Q: A tyrosine on one of the target's helices faces the binder. What protein is this, and what are the sequences? I have a hemerythrin-like domain-containing protein from Gammaproteobacteria and a 63-residue minibinder.

Target: MNPELDQFLSSMKKTMEEVVIPNLTDSFAIEQAGIVAATLGYLETIHDKVFHYELFENSEYKNILLKTLDIFAGDTDDDQLCAALARIKDHFAHDKPEDQTPLRSYKFIRGSNENMKEMLCELIQLQPGMDATARNEFEMLLKPFYQAIEKRERAWVKALGFDPEADQLPDVADILYQDDLLRFNPGSGA

Starting binder: LLEKIYRTIDIAEQQKTPEEAKRWIIVAIKLNKHMLKLAAGLDPEVIAAVKELDEVQKEYEAS

A: That tyrosine is the hemerythrin-like protein's Tyr146, which meets the binder's first helix. The second helix runs across the target from Glu150 past Phe162 to Ile35. All structures and binding outcomes here are computed predictions, not experimental measurements.

Q: What does phenylalanine in place of the binder's Lys4 do?

A: Lys4, in the first helix, forms a salt bridge with the target's Glu114. The candidate ranks worse than the start. Its placement is uncertain, but losing the charge pair is a plausible cause.

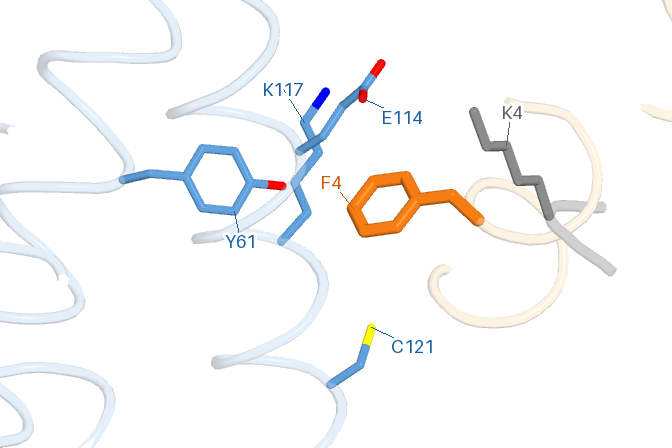
Phenylalanine (orange) in place of Lys4 (gray), with target residues Tyr61, Glu114, Lys117 and Cys121 in blue. Each close-up shows one of several predicted models, with close polar atoms joined by dashes; the text follows the consensus of the predictions, so the two can differ.

Q: And arginine in place of Val27?

A: This second-helix valine rests against the target's Arg154 and Asp163. The mutation is strongly disfavored by the calculation. No reliable pose emerges; a long, positive side chain may crowd and repel Arg154.

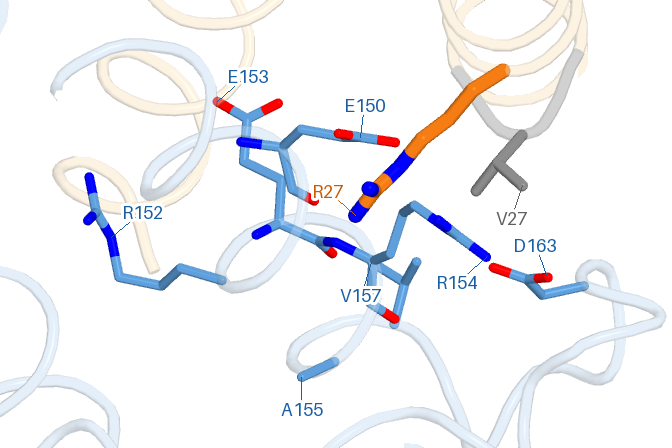
Arginine in place of Val27, overlaid on the earlier pose, near target Arg154, Val157 and Asp163.

Q: What about tyrosine in place of Lys16?

A: Lys16, in the loop between the helices, pairs with the target's Glu150. The ranking hardly moves, so lysine stays. Tyrosine lies against target Tyr146 and Glu150 and hydrogen-bonds to the Tyr146 backbone. These and added contacts elsewhere may only offset the lost salt bridge.

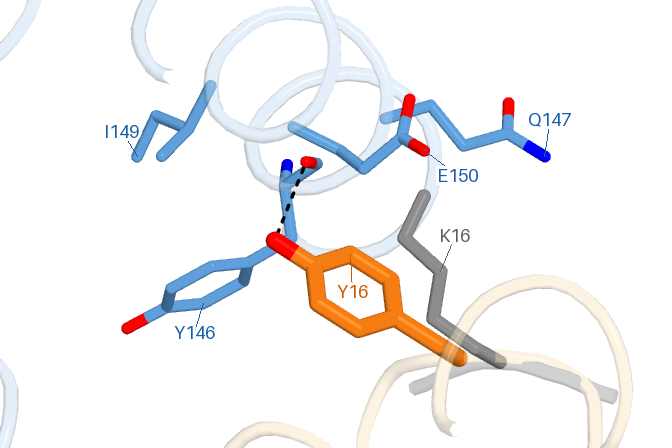
Tyrosine in place of Lys16, near target Tyr146, Gln147 and Glu150.

Q: Phenylalanine in place of Ile11?

A: Ile11 touches the target's Tyr146 from the first helix. This mutation is predicted to weaken binding. The modelled arrangement is doubtful, though the ring may be too bulky here.

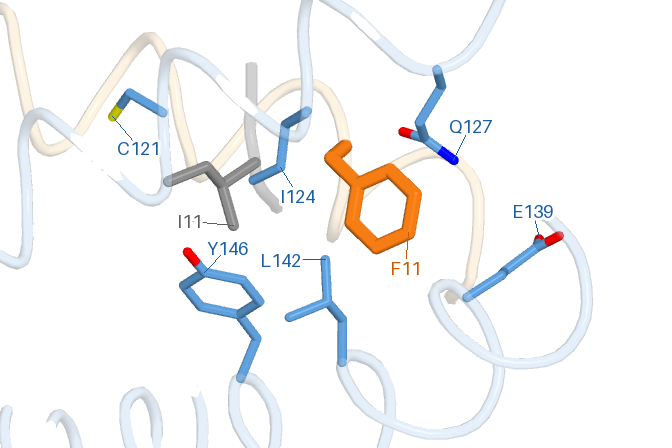
Phenylalanine in place of Ile11, near target Cys121, Ile124 and Tyr146.

Q: How does threonine in place of His34 fare?

A: From the second helix, His34 hydrogen-bonds to the target's Thr39 and contacts its Leu160 and Phe162. Threonine ranks worse. It yields no dependable pose, and is perhaps too short to span those partners.

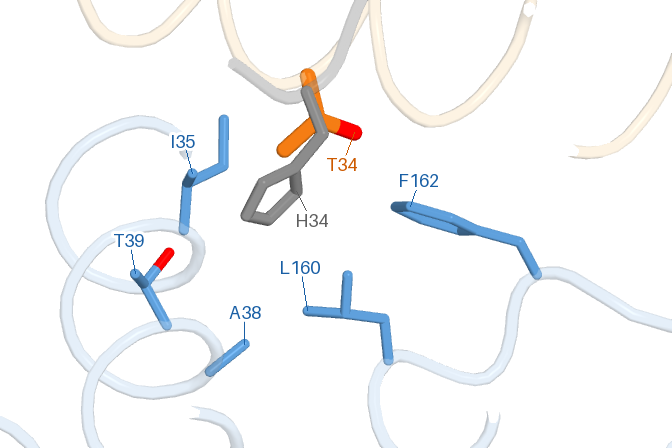
Threonine in place of His34, near target Thr39, Leu160 and Phe162.

Q: And methionine in place of Lys30?

A: Lys30, a turn earlier, lies against the target's Phe162 and hydrogen-bonds to its backbone. Methionine is expected to reduce affinity. Its contacts are unresolved, but its side chain cannot donate that hydrogen bond, which may explain the loss.

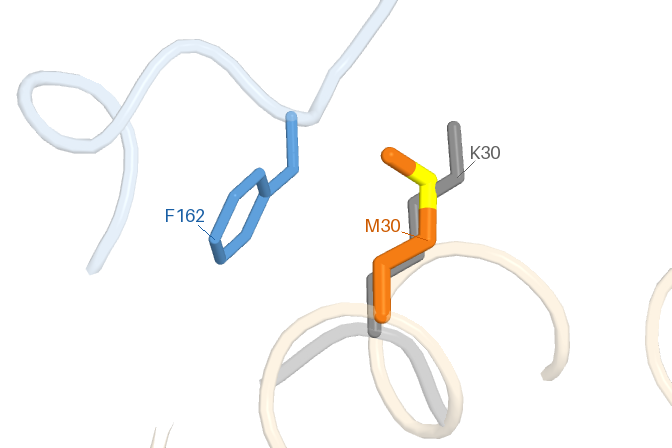
Methionine in place of Lys30, beside target Phe162.

Q: What happens with proline in place of Gly41?

A: Gly41, in the loop after the second helix, only grazes the target's Phe28 and Gln32. The candidate ranks better and replaces the start as the running best. Proline settles against Gln32, and the binder's His34 gains contact with target Ile35. The ring probably adds surface while stiffening the loop.

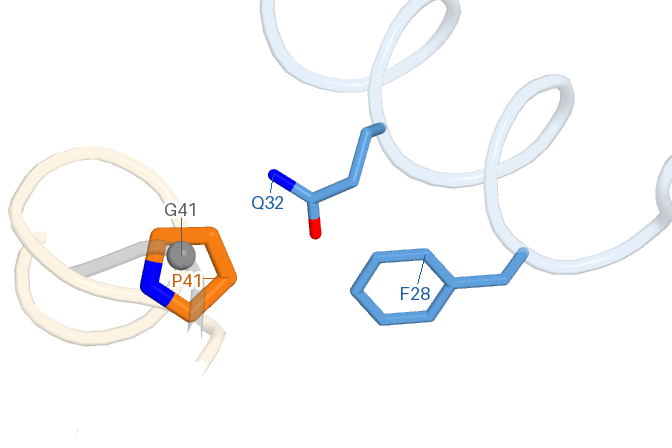
Proline in place of Gly41, near target Phe28 and Gln32.

Q: With Pro41 kept, what about phenylalanine in place of Gln15?

A: Gln15 ends the first helix, touching the target's Leu142 and Tyr146. Phenylalanine is predicted to strengthen binding and is carried forward. It keeps both partners and adds target Ile124 and Glu139, while the binder's Ile11 also reaches Ile124. This largely nonpolar patch seems to suit a ring better than an amide.

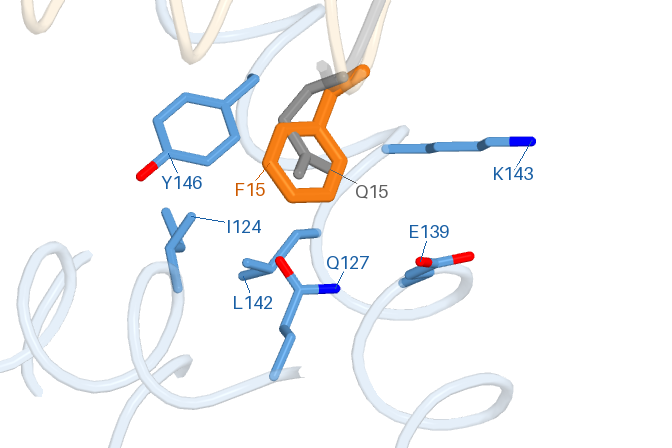
Phenylalanine in place of Gln15, near target Ile124, Glu139, Leu142 and Tyr146.

Q: Aspartate in place of Lys37?

A: In the running best, this second-helix lysine pairs with the target's Glu31, leans on Ile35 and makes a backbone hydrogen bond to Gln32. The calculation disfavors aspartate. Only the backbone bond survives, so the lost packing and a negative charge near Glu31 are likely costs.

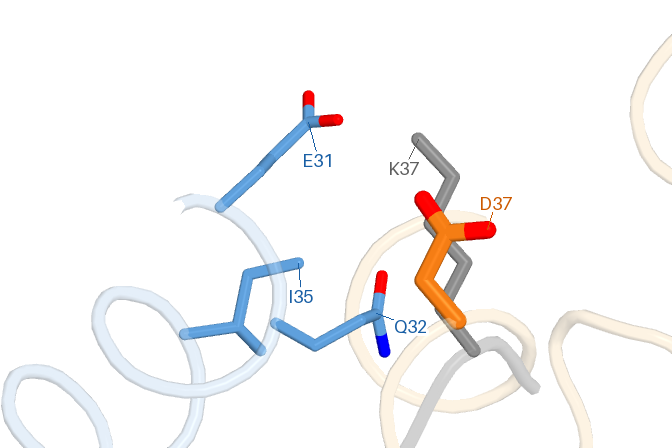
Aspartate in place of Lys37, near target Glu31, Gln32 and Ile35.

Q: What about leucine in place of Lys16?

A: The loop lysine still contacts the target's Glu150 and forms a salt bridge with it. Leucine ranks far better, giving a new running best. It nestles against target Tyr146, Gln147 and Glu150. The binder's Glu20 gains a hydrogen bond to Gln147, although its His34 loses touch with target Leu160. Close packing around Tyr146 and Gln147 appears to outweigh the charge pair; the earlier tyrosine misses Gln147.

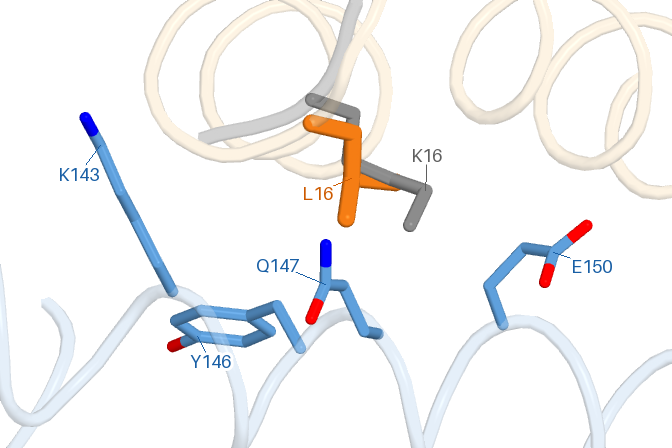
Leucine in place of Lys16, near target Tyr146, Gln147 and Glu150.

Q: And threonine in place of Leu16?

A: Leucine touches the target's Tyr146, Gln147 and Glu150. Threonine ranks about level, so leucine stays. Threonine holds the first two contacts, suggesting they matter most. The binder's Glu20 also pairs with target Lys151 but nears the like-charged Glu150, effects that may cancel.

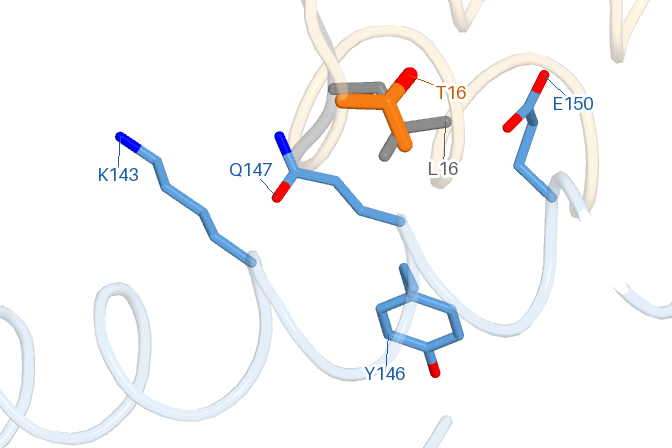
Threonine in place of Leu16, near target Tyr146, Gln147 and Glu150.

Q: Lysine in place of Arg23?

A: Arg23, in the second helix, forms a salt bridge with the target's Glu150 and lies against Glu165 and the like-charged Arg154. Predicted binding is essentially unchanged, and arginine remains. Lysine still touches Arg154 but pairs with Glu165, apparently trading one salt bridge for another.

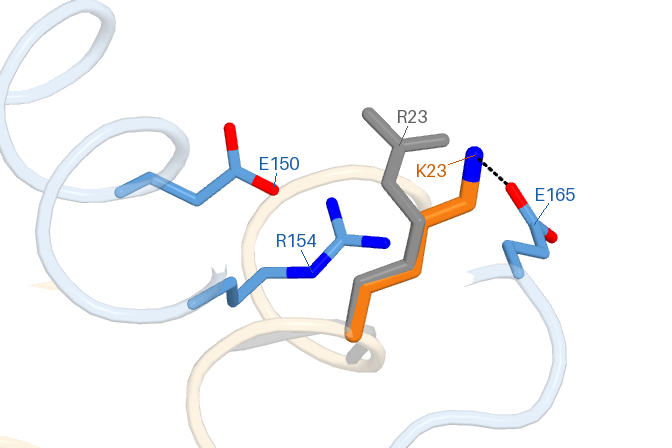
Lysine in place of Arg23, near target Glu150, Arg154 and Glu165.

Q: How about lysine in place of Arg7?

A: This first-helix arginine pairs with the target's Glu118 and touches Cys121. The candidate ranks about the same and is not adopted. Lysine makes no lasting target contact, so the arginine's contacts may contribute little.

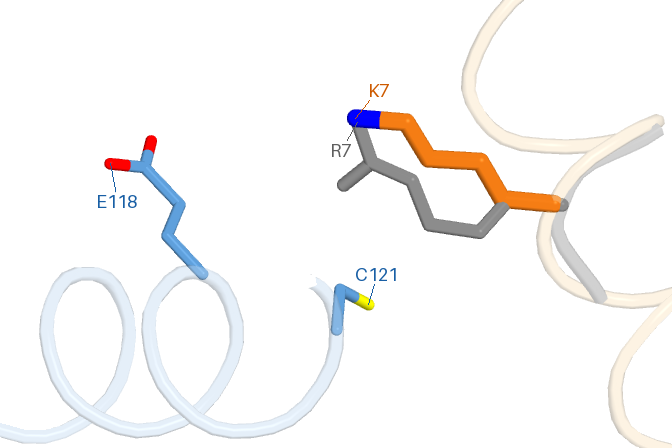
Lysine in place of Arg7, near target Glu118 and Cys121.

Q: Valine in place of Ile11?

A: Ile11 now contacts the target's Ile124 and Tyr146. The calculation shows no clear preference, so isoleucine stays. Valine retains only Tyr146, and the binder's Arg7 loses target Cys121. The position seems to tolerate a smaller branched side chain more readily than a ring.

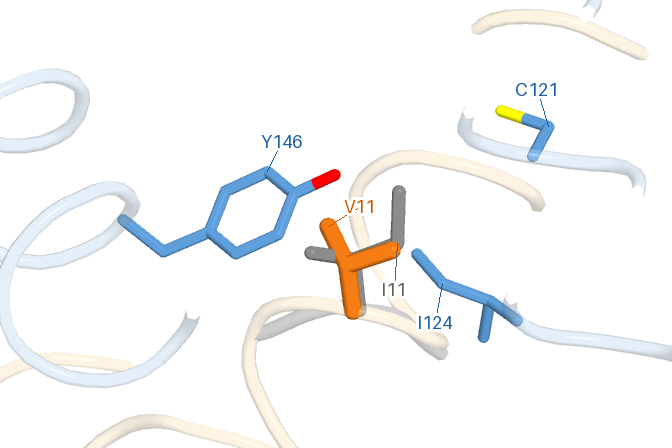
Valine in place of Ile11, near target Cys121, Ile124 and Tyr146.

Q: What does arginine in place of Lys37 do?

A: Here Lys37 rests on the target's Ile35, with its backbone bonded to Gln32. Expected affinity is similar, and lysine is retained. Arginine reproduces both contacts, presumably because it too is long and positive, unlike aspartate.

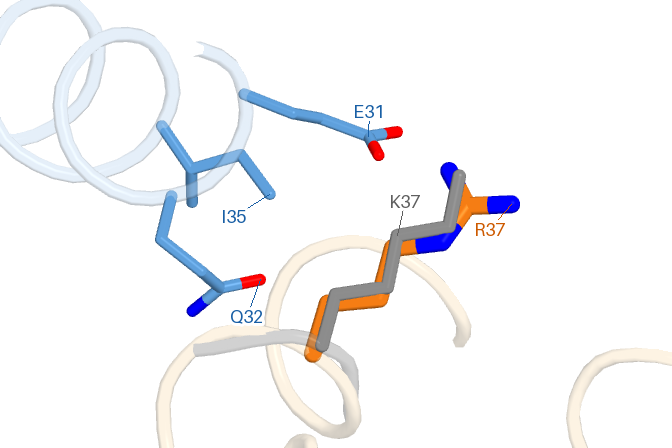
Arginine in place of Lys37, near target Glu31, Gln32 and Ile35.

Q: And glutamine in place of Leu16?

A: Leucine sits against the target's Tyr146, Gln147 and Glu150. Glutamine ranks worse. It touches Glu150 and hydrogen-bonds to the Tyr146 backbone, which apparently cannot replace the packing on Tyr146 and Gln147 that leucine and threonine share.

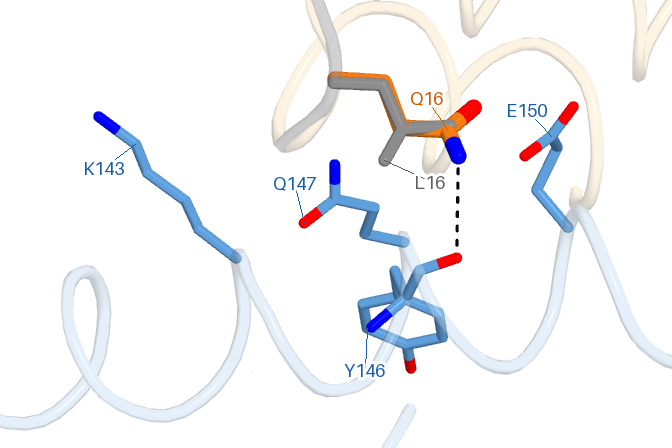
Glutamine in place of Leu16, near target Tyr146, Gln147 and Glu150.

Q: Which design ranks best overall?

A: The one carrying Phe15, Leu16 and Pro41. It ranks far better than the start, and its interface is predicted with confidence.

Its sequence: LLEKIYRTIDIAEQFLTPEEAKRWIIVAIKLNKHMLKLAAPLDPEVIAAVKELDEVQKEYEAS

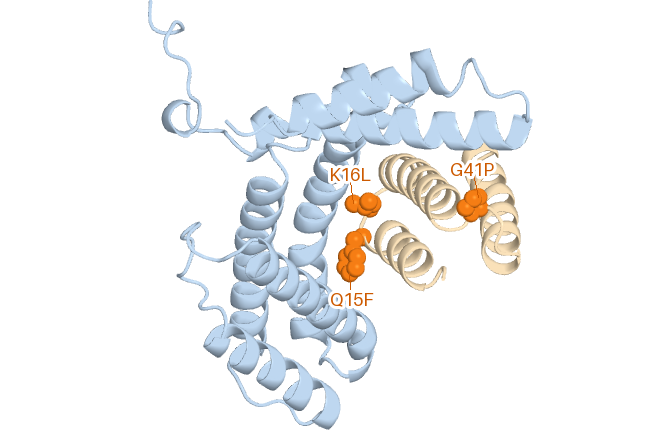
The final complex, with the target pale blue, the binder pale orange and the side chains that differ from the start as orange spheres.

Q: So what does this target want from a binder?

A: The predictions favor close packing around the target's Tyr146. On the binder, that means phenylalanine at 15, isoleucine or valine at 11, and leucine or threonine at 16, where the side chain also meets target Gln147. At the other end, they favor proline at 41, against target Phe28 and Gln32.

Along the binder's second helix, they favor keeping the small Val27, the hydrogen-bonding Lys30 and His34, and a long, positive side chain at 37. The binder's Trp24, Leu31, Leu38 and Leu42 supply further nonpolar contacts, though no candidate tests them. Arginine and lysine serve about equally at 7 and 23.

The calculation disfavors phenylalanine at 4 or 11, glutamine at 16, methionine at 30, threonine at 34, aspartate at 37 and, most strongly, arginine at 27 beside the target's Arg154.